Scientist: The target is a pectinesterase inhibitor domain-containing protein from Quercus: MAFKDYTSFSYVILATAVILFAGPAHARICDNAPNKLVCESVVNHRTDPRDGEVASMHKLVAETKTGKVVARKFDKSLGIVQCINEFNGAIEDAKNALKSLSNNDLSALKNFITAARHNFDICNKGFQGYNETNPITKTTKHLDDIASVGFYLADLIKL

The starting minibinder is: MSEDEILKENIMNEMEFYSGFLDILFEILMKNIDDDDDQKEDVKAAFEFFKEIYEKAKKADNVDELKYYAKVMLRLLLVFIRRVKRLIRKKK

Co-folded model of the target and the binder:
């Protein structure tokens, strides 16, 4: 057996072992998440829902800023202009969610996450109202998935 | 005055109102967003887009074009209204 074949076999075993052992830790906090893959990506081995919540809102801010960069690559249109400005609203909502969490105000936290999700919905509906193909639908879907995970994690936090 | 001329005049009056209200909301937003915040440039771009649409509307020849431009202007106005409402909520 060539040295190359032994190395490839070792990588397969090692990768399989990592996936199998990492899964149970992620599964506990993310077991009932609305999108487990997004939840596991955001939580990233954290076991405390509060730490996961902080990570989720920081991720939402960062990814929404990236979403504005993606949107700016398309020609200016009503839908694009509206989405960029709704994304600015969602960034503020995510920042206010973090502030609410730091004050142990879980009701305000959930309200701000809901407001962020509403902004993404308004962005999508802007294209529907003008018979436009939504060029950033995958972006808004991903942002809403992160926000939905953040909403889910809020229910796991104990004060 | 014909029915078309009356309707065009009414739509033009609506758009003039939207433009005046947007000017007020724009001034509020520009005063209250930090100079180094890229949100400020996004608000400026939306304002410029609105004014471009209004200039096109002033040159429109028919009611259907005017209706379309008025709808676009209203949507952009609502974006600014939502942004100002967030400022008021944030200050409370």
């Amino acid at each position: 057996m060539a040295f190359k074949d032994y190395t490839s076999f070792s990588y397969v075993i090692l990768a399989t072992a990592v996936i199998l052992f990492a899964g149970p830790a992620h599964a506990r906090i993310c077991d009932n998440a609305p999108n487990k893959l997004v939840c596991e990506s955001v939580v990233n081995h954290r076991t405390d829902p509060r730490d996961g919540e902080v990570a989720s809102m920081h991720k939402l801010v960062a990814e929404t800023k990236t979403g504005k960069v993606v949107a700016r690559k398309f020609d200016k249109s009503l839908g694009i202009v509206q989405c960029i400005n709704e994304f600015n609203g969602a960034i503020e909502d995510a920042k206010n969610a973090l502030k609410s969490l730091s004050n142990n105000d879980l009701s305000a936290l959930k309200n701000f996450i809901t407001a962020a999700r509403h902004n993404f919905d308004i962005c999508n509906k802007g294209f529907q109202g003008y018979n436009e193909t939504n060029p950033i639908t995958k972006t808004t879907k991903h942002l809403d998935d992160i926000a939905s995970v953040g909403f889910y994690l809020a229910d796991l936090i104990k004060l | 005055m014909s029915e078309d001329e009356i309707l065009k005049e009414n739509i033009m009056n609506e758009m003039e109102f939207y433009s005046g209200f947007l000017d007020i909301l724009f001034e509020i937003l520009m005063k209250n967003i930090d100079d180094d915040d890229d949100q400020k440039e996004d608000v400026k771009a939306a304002f410029e887009f609105f004014k471009e649409i209004y200039e096109k509307a002033k040159k429109a020849d028919n009611v259907d074009e005017l209706k379309y431009y008025a709808k676009v202007m209203l949507r952009l106005l609502l974006v600014f209204i939502r942004r100002v409402k967030r400022l008021i909520r944030k200050k409370k």

Colleague: All structures and outcomes here come from comparing computed predictions, and none is measured.

Scientist: Is the design with binder edits Y68K and R75Q better, worse or a tie?

Colleague: Better, by prediction, so it becomes the working design. Binder Y68 rests against target Y130, whereas K68 has no stable contact. Q75 keeps the arginine's packing against target L78 and Y130, and binder K90 loses its salt bridge to target E92. These contacts don't explain the gain.

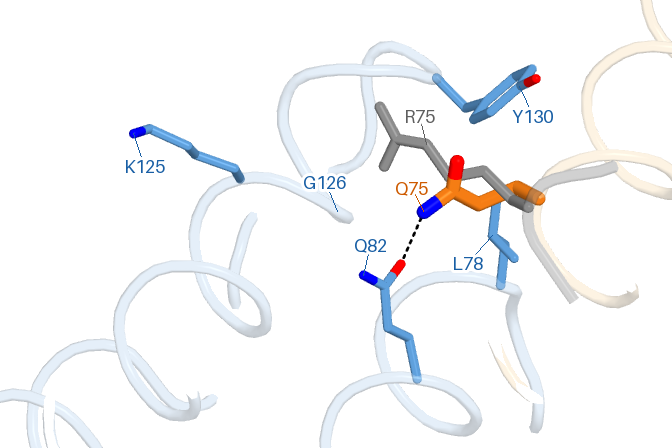
R75Q near target L78, Q82 and Y130, with the old side chain gray, the new one orange and target residues blue. Here and below, any dashes link polar atoms that lie close in one sampled model; only those that persist from model to model count as bonds in the text.

Scientist: Can a design with D42W and R83Y out-bind the working design?

Colleague: No, it is predicted to fall short. Binder D42 forms salt bridges with target K68 and R72 and a hydrogen bond to N88. Tryptophan has no charge to offer them and, in a different pose, lies against target L78, V81 and Q82. Binder Y83 hydrogen-bonds to target E86, where R83 only grazed N85 and N88.

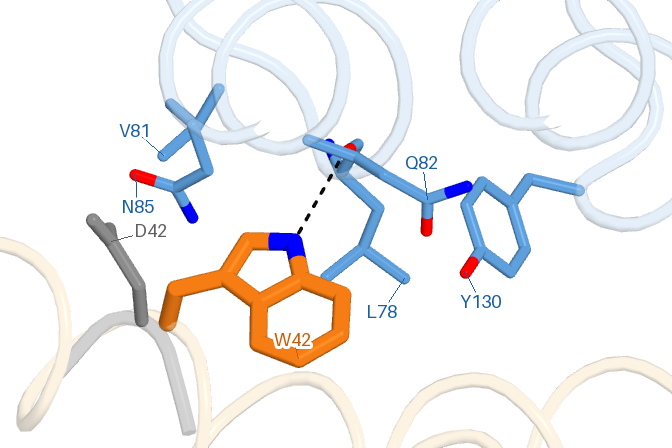
D42W near target L78, V81 and Q82, with the old binder laid onto the new pose.

Scientist: What's the likely effect of E48D and E52Y?

Colleague: A predicted loss in binding. Binder position 48 has no stable contact either way, while Y52 gives up the glutamate's salt bridge to target K76. That may be the cost, although binder K90 regains target E92.

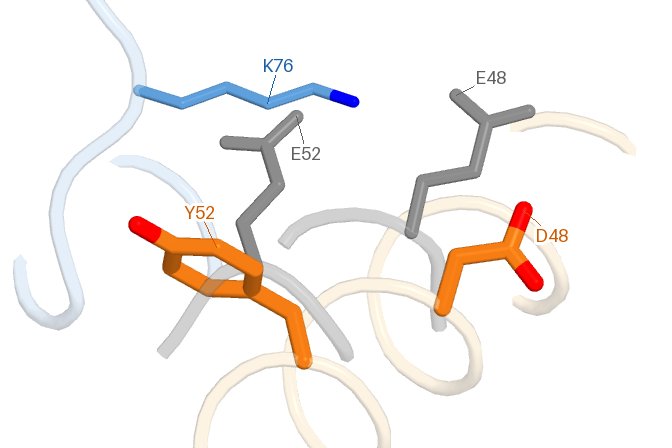
E52Y and E48D near target K76.

Scientist: Does the design with F49Y and Q75M lose affinity?

Colleague: No, predicted affinity is preserved, and the working design stays. The binder's ring at 49 still meets target K76, S77 and V81, and methionine covers target L78 and Y130 as glutamine does.

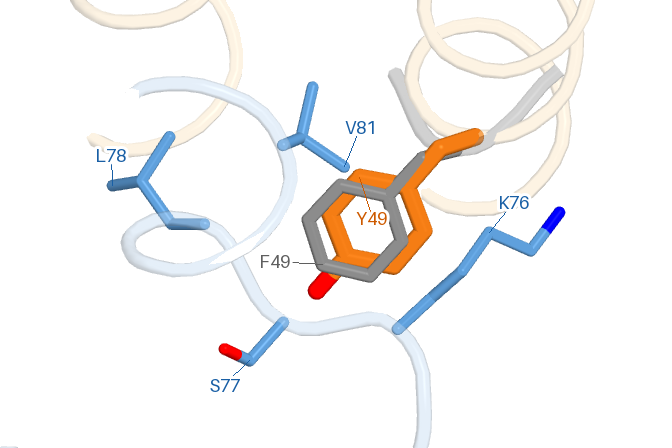
F49Y beside target K76, S77, L78 and V81.

Scientist: How would you tag Q39L with V79L: better, worse or tie?

Colleague: Far better in the prediction, and both edits join the working design. Binder L39 stays against target N88 but lacks glutamine's hydrogen bond to E92. The longer L79 reaches target V81 as well as Q82 and N85. Added nonpolar packing may outweigh the lost hydrogen bonds, including binder R82's to target N119, but neither edit can be credited alone.

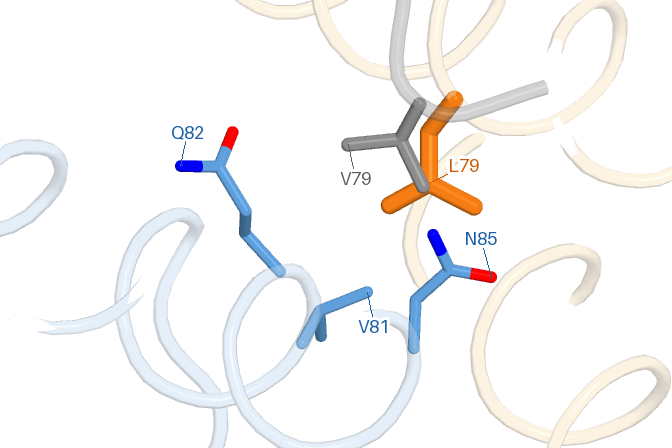
V79L beside target V81, Q82 and N85.

Scientist: Can E52R with I53V out-bind this working design?

Colleague: No, it is a predicted tie. Neither original binder residue holds a stable contact now. V53 adds none and R52 only brushes target K76, so little changes at the interface.

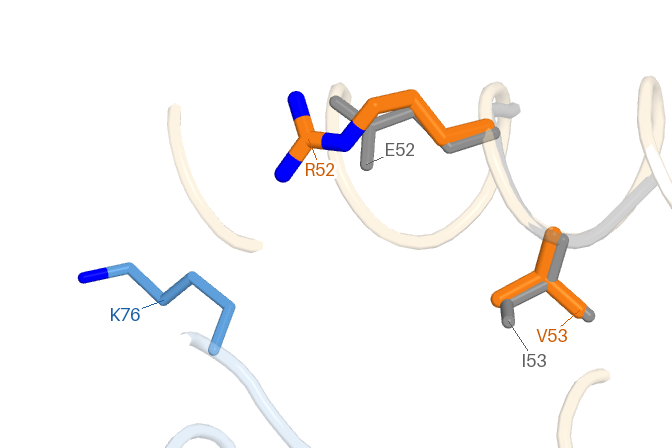
E52R and I53V near target K76.

Scientist: What should I expect from I28W and F49V?

Colleague: Weaker predicted binding. Binder position 28 stays off the target. V49 keeps phenylalanine's neighbors, but binder Q75 loses target L78, and binder L76 and L79 lose target V81. Despite some new contacts elsewhere, the smaller side chain may seat the binder less well on this nonpolar patch.

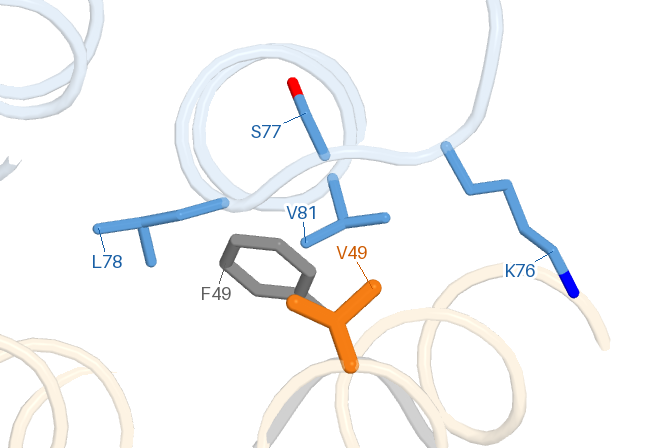
F49V beside target K76, S77, L78 and V81, with the old binder laid onto the new pose.

Scientist: Do N13K and K91M cost affinity?

Colleague: No, modelled affinity holds. Neither binder position engages the target steadily, before or after.

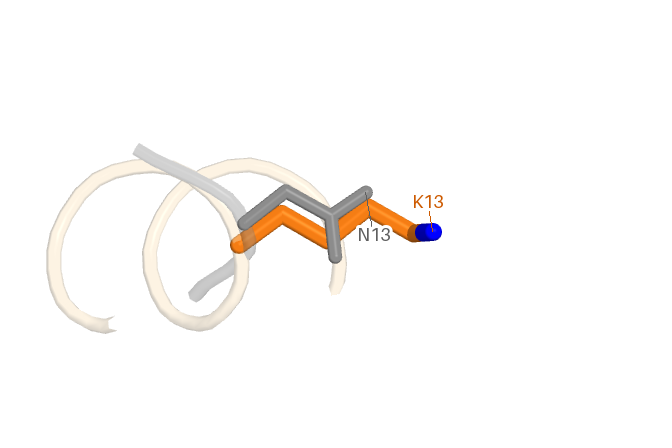
N13K, with no target residue close enough to draw.

Scientist: Better, worse or tie for L39Q with L79N?

Colleague: Far worse, as predicted from the structure. Binder Q39 recovers its hydrogen bond to target E92. N79 bonds to the backbone of target N85 but leaves V81 and Q82, and binder L76 loses target L78 and V81. A short polar side chain seems a poor substitute for leucine's packing at 79.

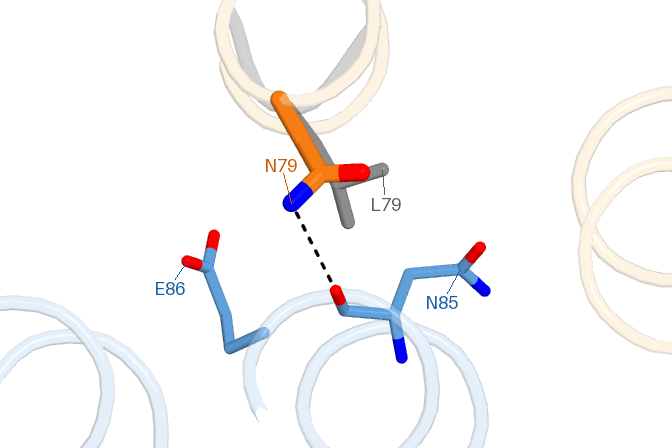
L79N near target N85 and E86, with the old binder laid onto the new pose.

Scientist: Can D42S with R82V beat the working design?

Colleague: No, it is predicted to fall far short. The edits remove the charges that pair binder D42 with target K68 and R72, and binder R82 with target E86. No reliable pose emerges, so the new contacts are unknown.

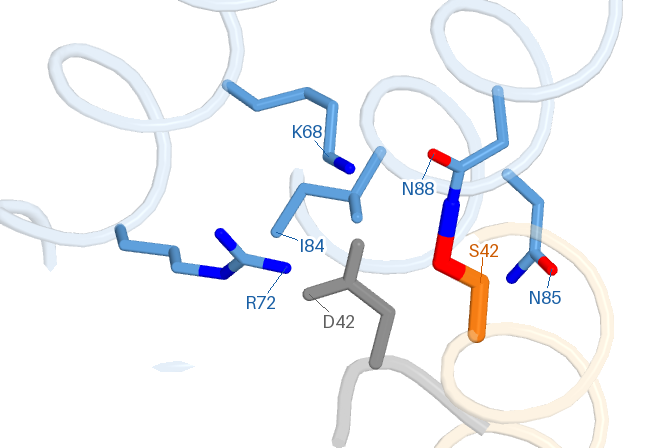
D42S with target K68, R72, I84 and N88.

Scientist: What's the likely effect of E48D with R82I?

Colleague: No real change in predicted binding. Binder position 48 loses only a glancing touch on target K76. I82 gives up the salt bridge to target E86, and binder L79 slips off target N85. That bridge looks dispensable, which points to D42S as the likelier cause of the previous loss.

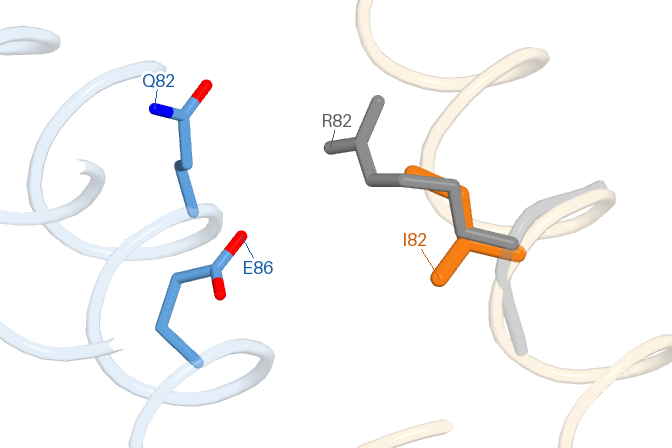
R82I near target Q82 and E86.

Scientist: Does the design with D38L and R83Y lose affinity?

Colleague: Yes, predicted affinity drops sharply, and the binder cannot be placed with confidence. In the working design, binder D38 pairs with target K68 and R72, and binder R83 with target E92. Both replacements are uncharged, so either could contribute.

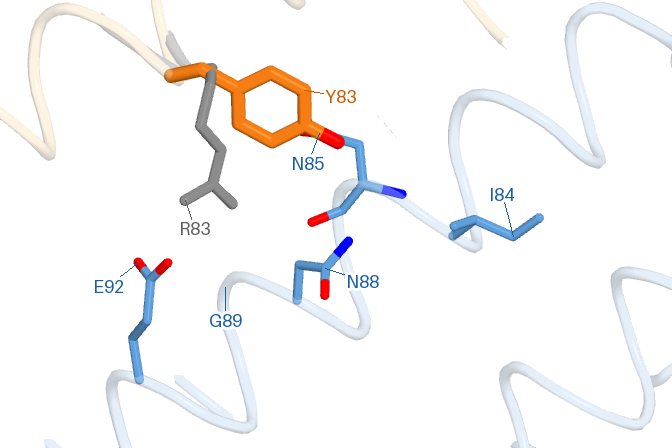
R83Y near target N85, N88 and E92, with the variant laid onto the earlier design's pose.

Scientist: Which tag fits L76M with L79Q?

Colleague: Worse, by prediction. Binder L76 nestles against target L78 and V81, which M76 hardly reaches. Q79 hydrogen-bonds to target Q82 but loses V81 and N85. Again, a new hydrogen bond apparently fails to repay lost packing.

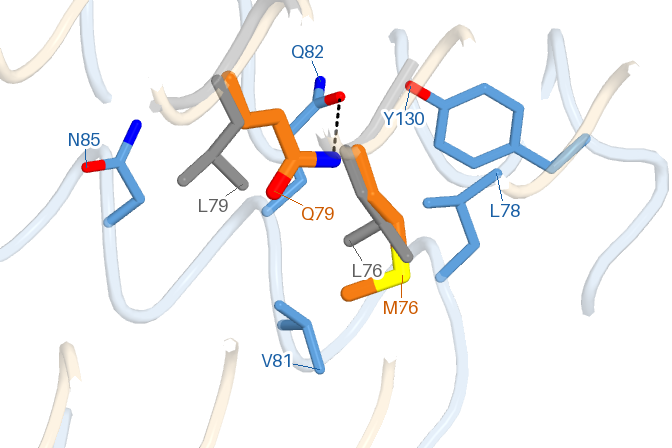
L79Q and L76M near target L78, V81, Q82 and N85.

Scientist: Can F49Y with R83Q out-bind the working design?

Colleague: No, its computed binding is weaker. Binder Y49 loses target L78. Q83 gives up the salt bridge to target E92, as does binder R86, which turns to target N85. Since F49Y was part of an earlier tie, R83Q is the stronger suspect.

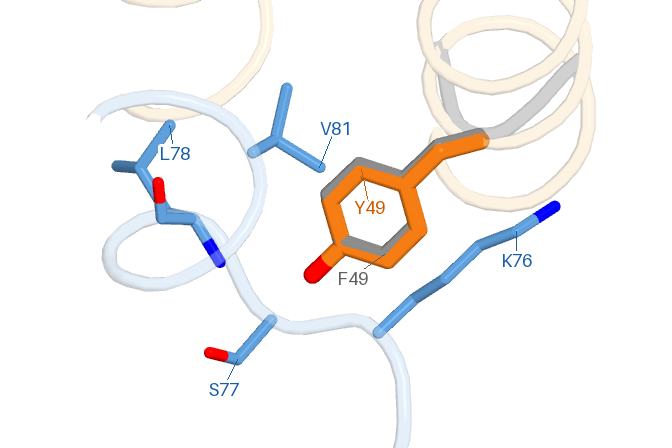
F49Y with target K76, S77, L78 and V81.

Scientist: What are D38E and F49L likely to do?

Colleague: Lower the predicted binding. Binder E38 keeps both salt bridges, but L49 loses target K76 and S77, retaining only L78 and V81. Binder Q75, L76 and L79 shed the same packing as with valine at 49, which suggests that a broad aromatic ring fits best.

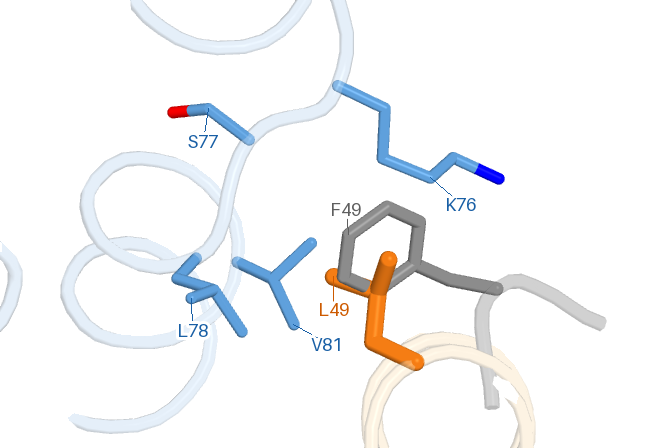
F49L beside target K76, S77, L78 and V81.

Scientist: Is affinity lost with F49Y and L79V?

Colleague: No, it is predicted to be preserved, although binder Y49 loses target L78 and V79 loses target V81. Valine thus seems adequate at 79, hinting that Q39L mattered in the earlier large gain.

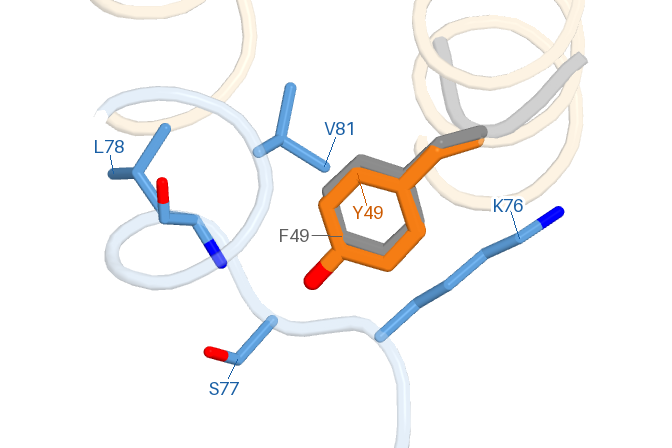
F49Y near target K76, S77, L78 and V81.

Scientist: Which design is best overall?

Colleague: The working design carrying Q39L, Y68K, R75Q and V79L. It is predicted to bind far better than the start, with a confidently modelled interface: MSEDEILKENIMNEMEFYSGFLDILFEILMKNIDDDDDLKEDVKAAFEFFKEIYEKAKKADNVDELKKYAKVMLQLLLLFIRRVKRLIRKKK

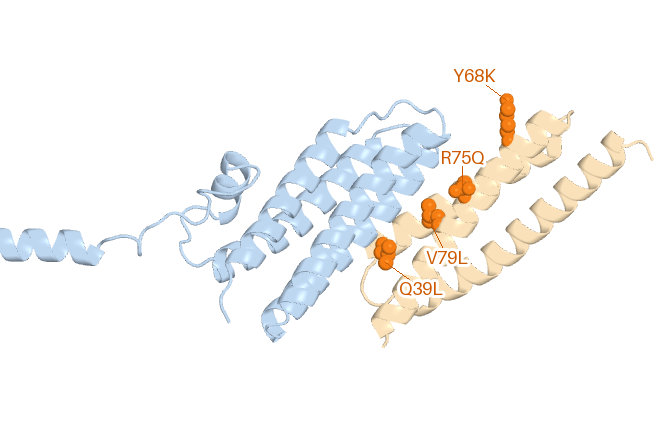
The final complex, with the target pale blue, the binder pale orange and side chains that differ from the start as orange spheres.

Scientist: So what does this target want from a binder?

Colleague: The edits come in pairs, so individual roles are inferred. On the binder's second helix, the predictions favor acidic residues at 38 and 42 facing target K68 and R72, leucine at 39 against target N88, and an aromatic ring at 49 spanning target K76, S77 and V81.

On the third helix, they favor leucine at 76 against target L78 and V81, leucine or valine at 79, and arginine at 83 facing target E92. Glutamine or methionine serves at 75. Binder R86 pairs with target E92 and D93, though it is never varied, while R82 appears replaceable. They disfavor removing the charge at binder 38, 42 or 83, swapping the ring at 49 for a smaller aliphatic side chain, or putting a polar amide at 79.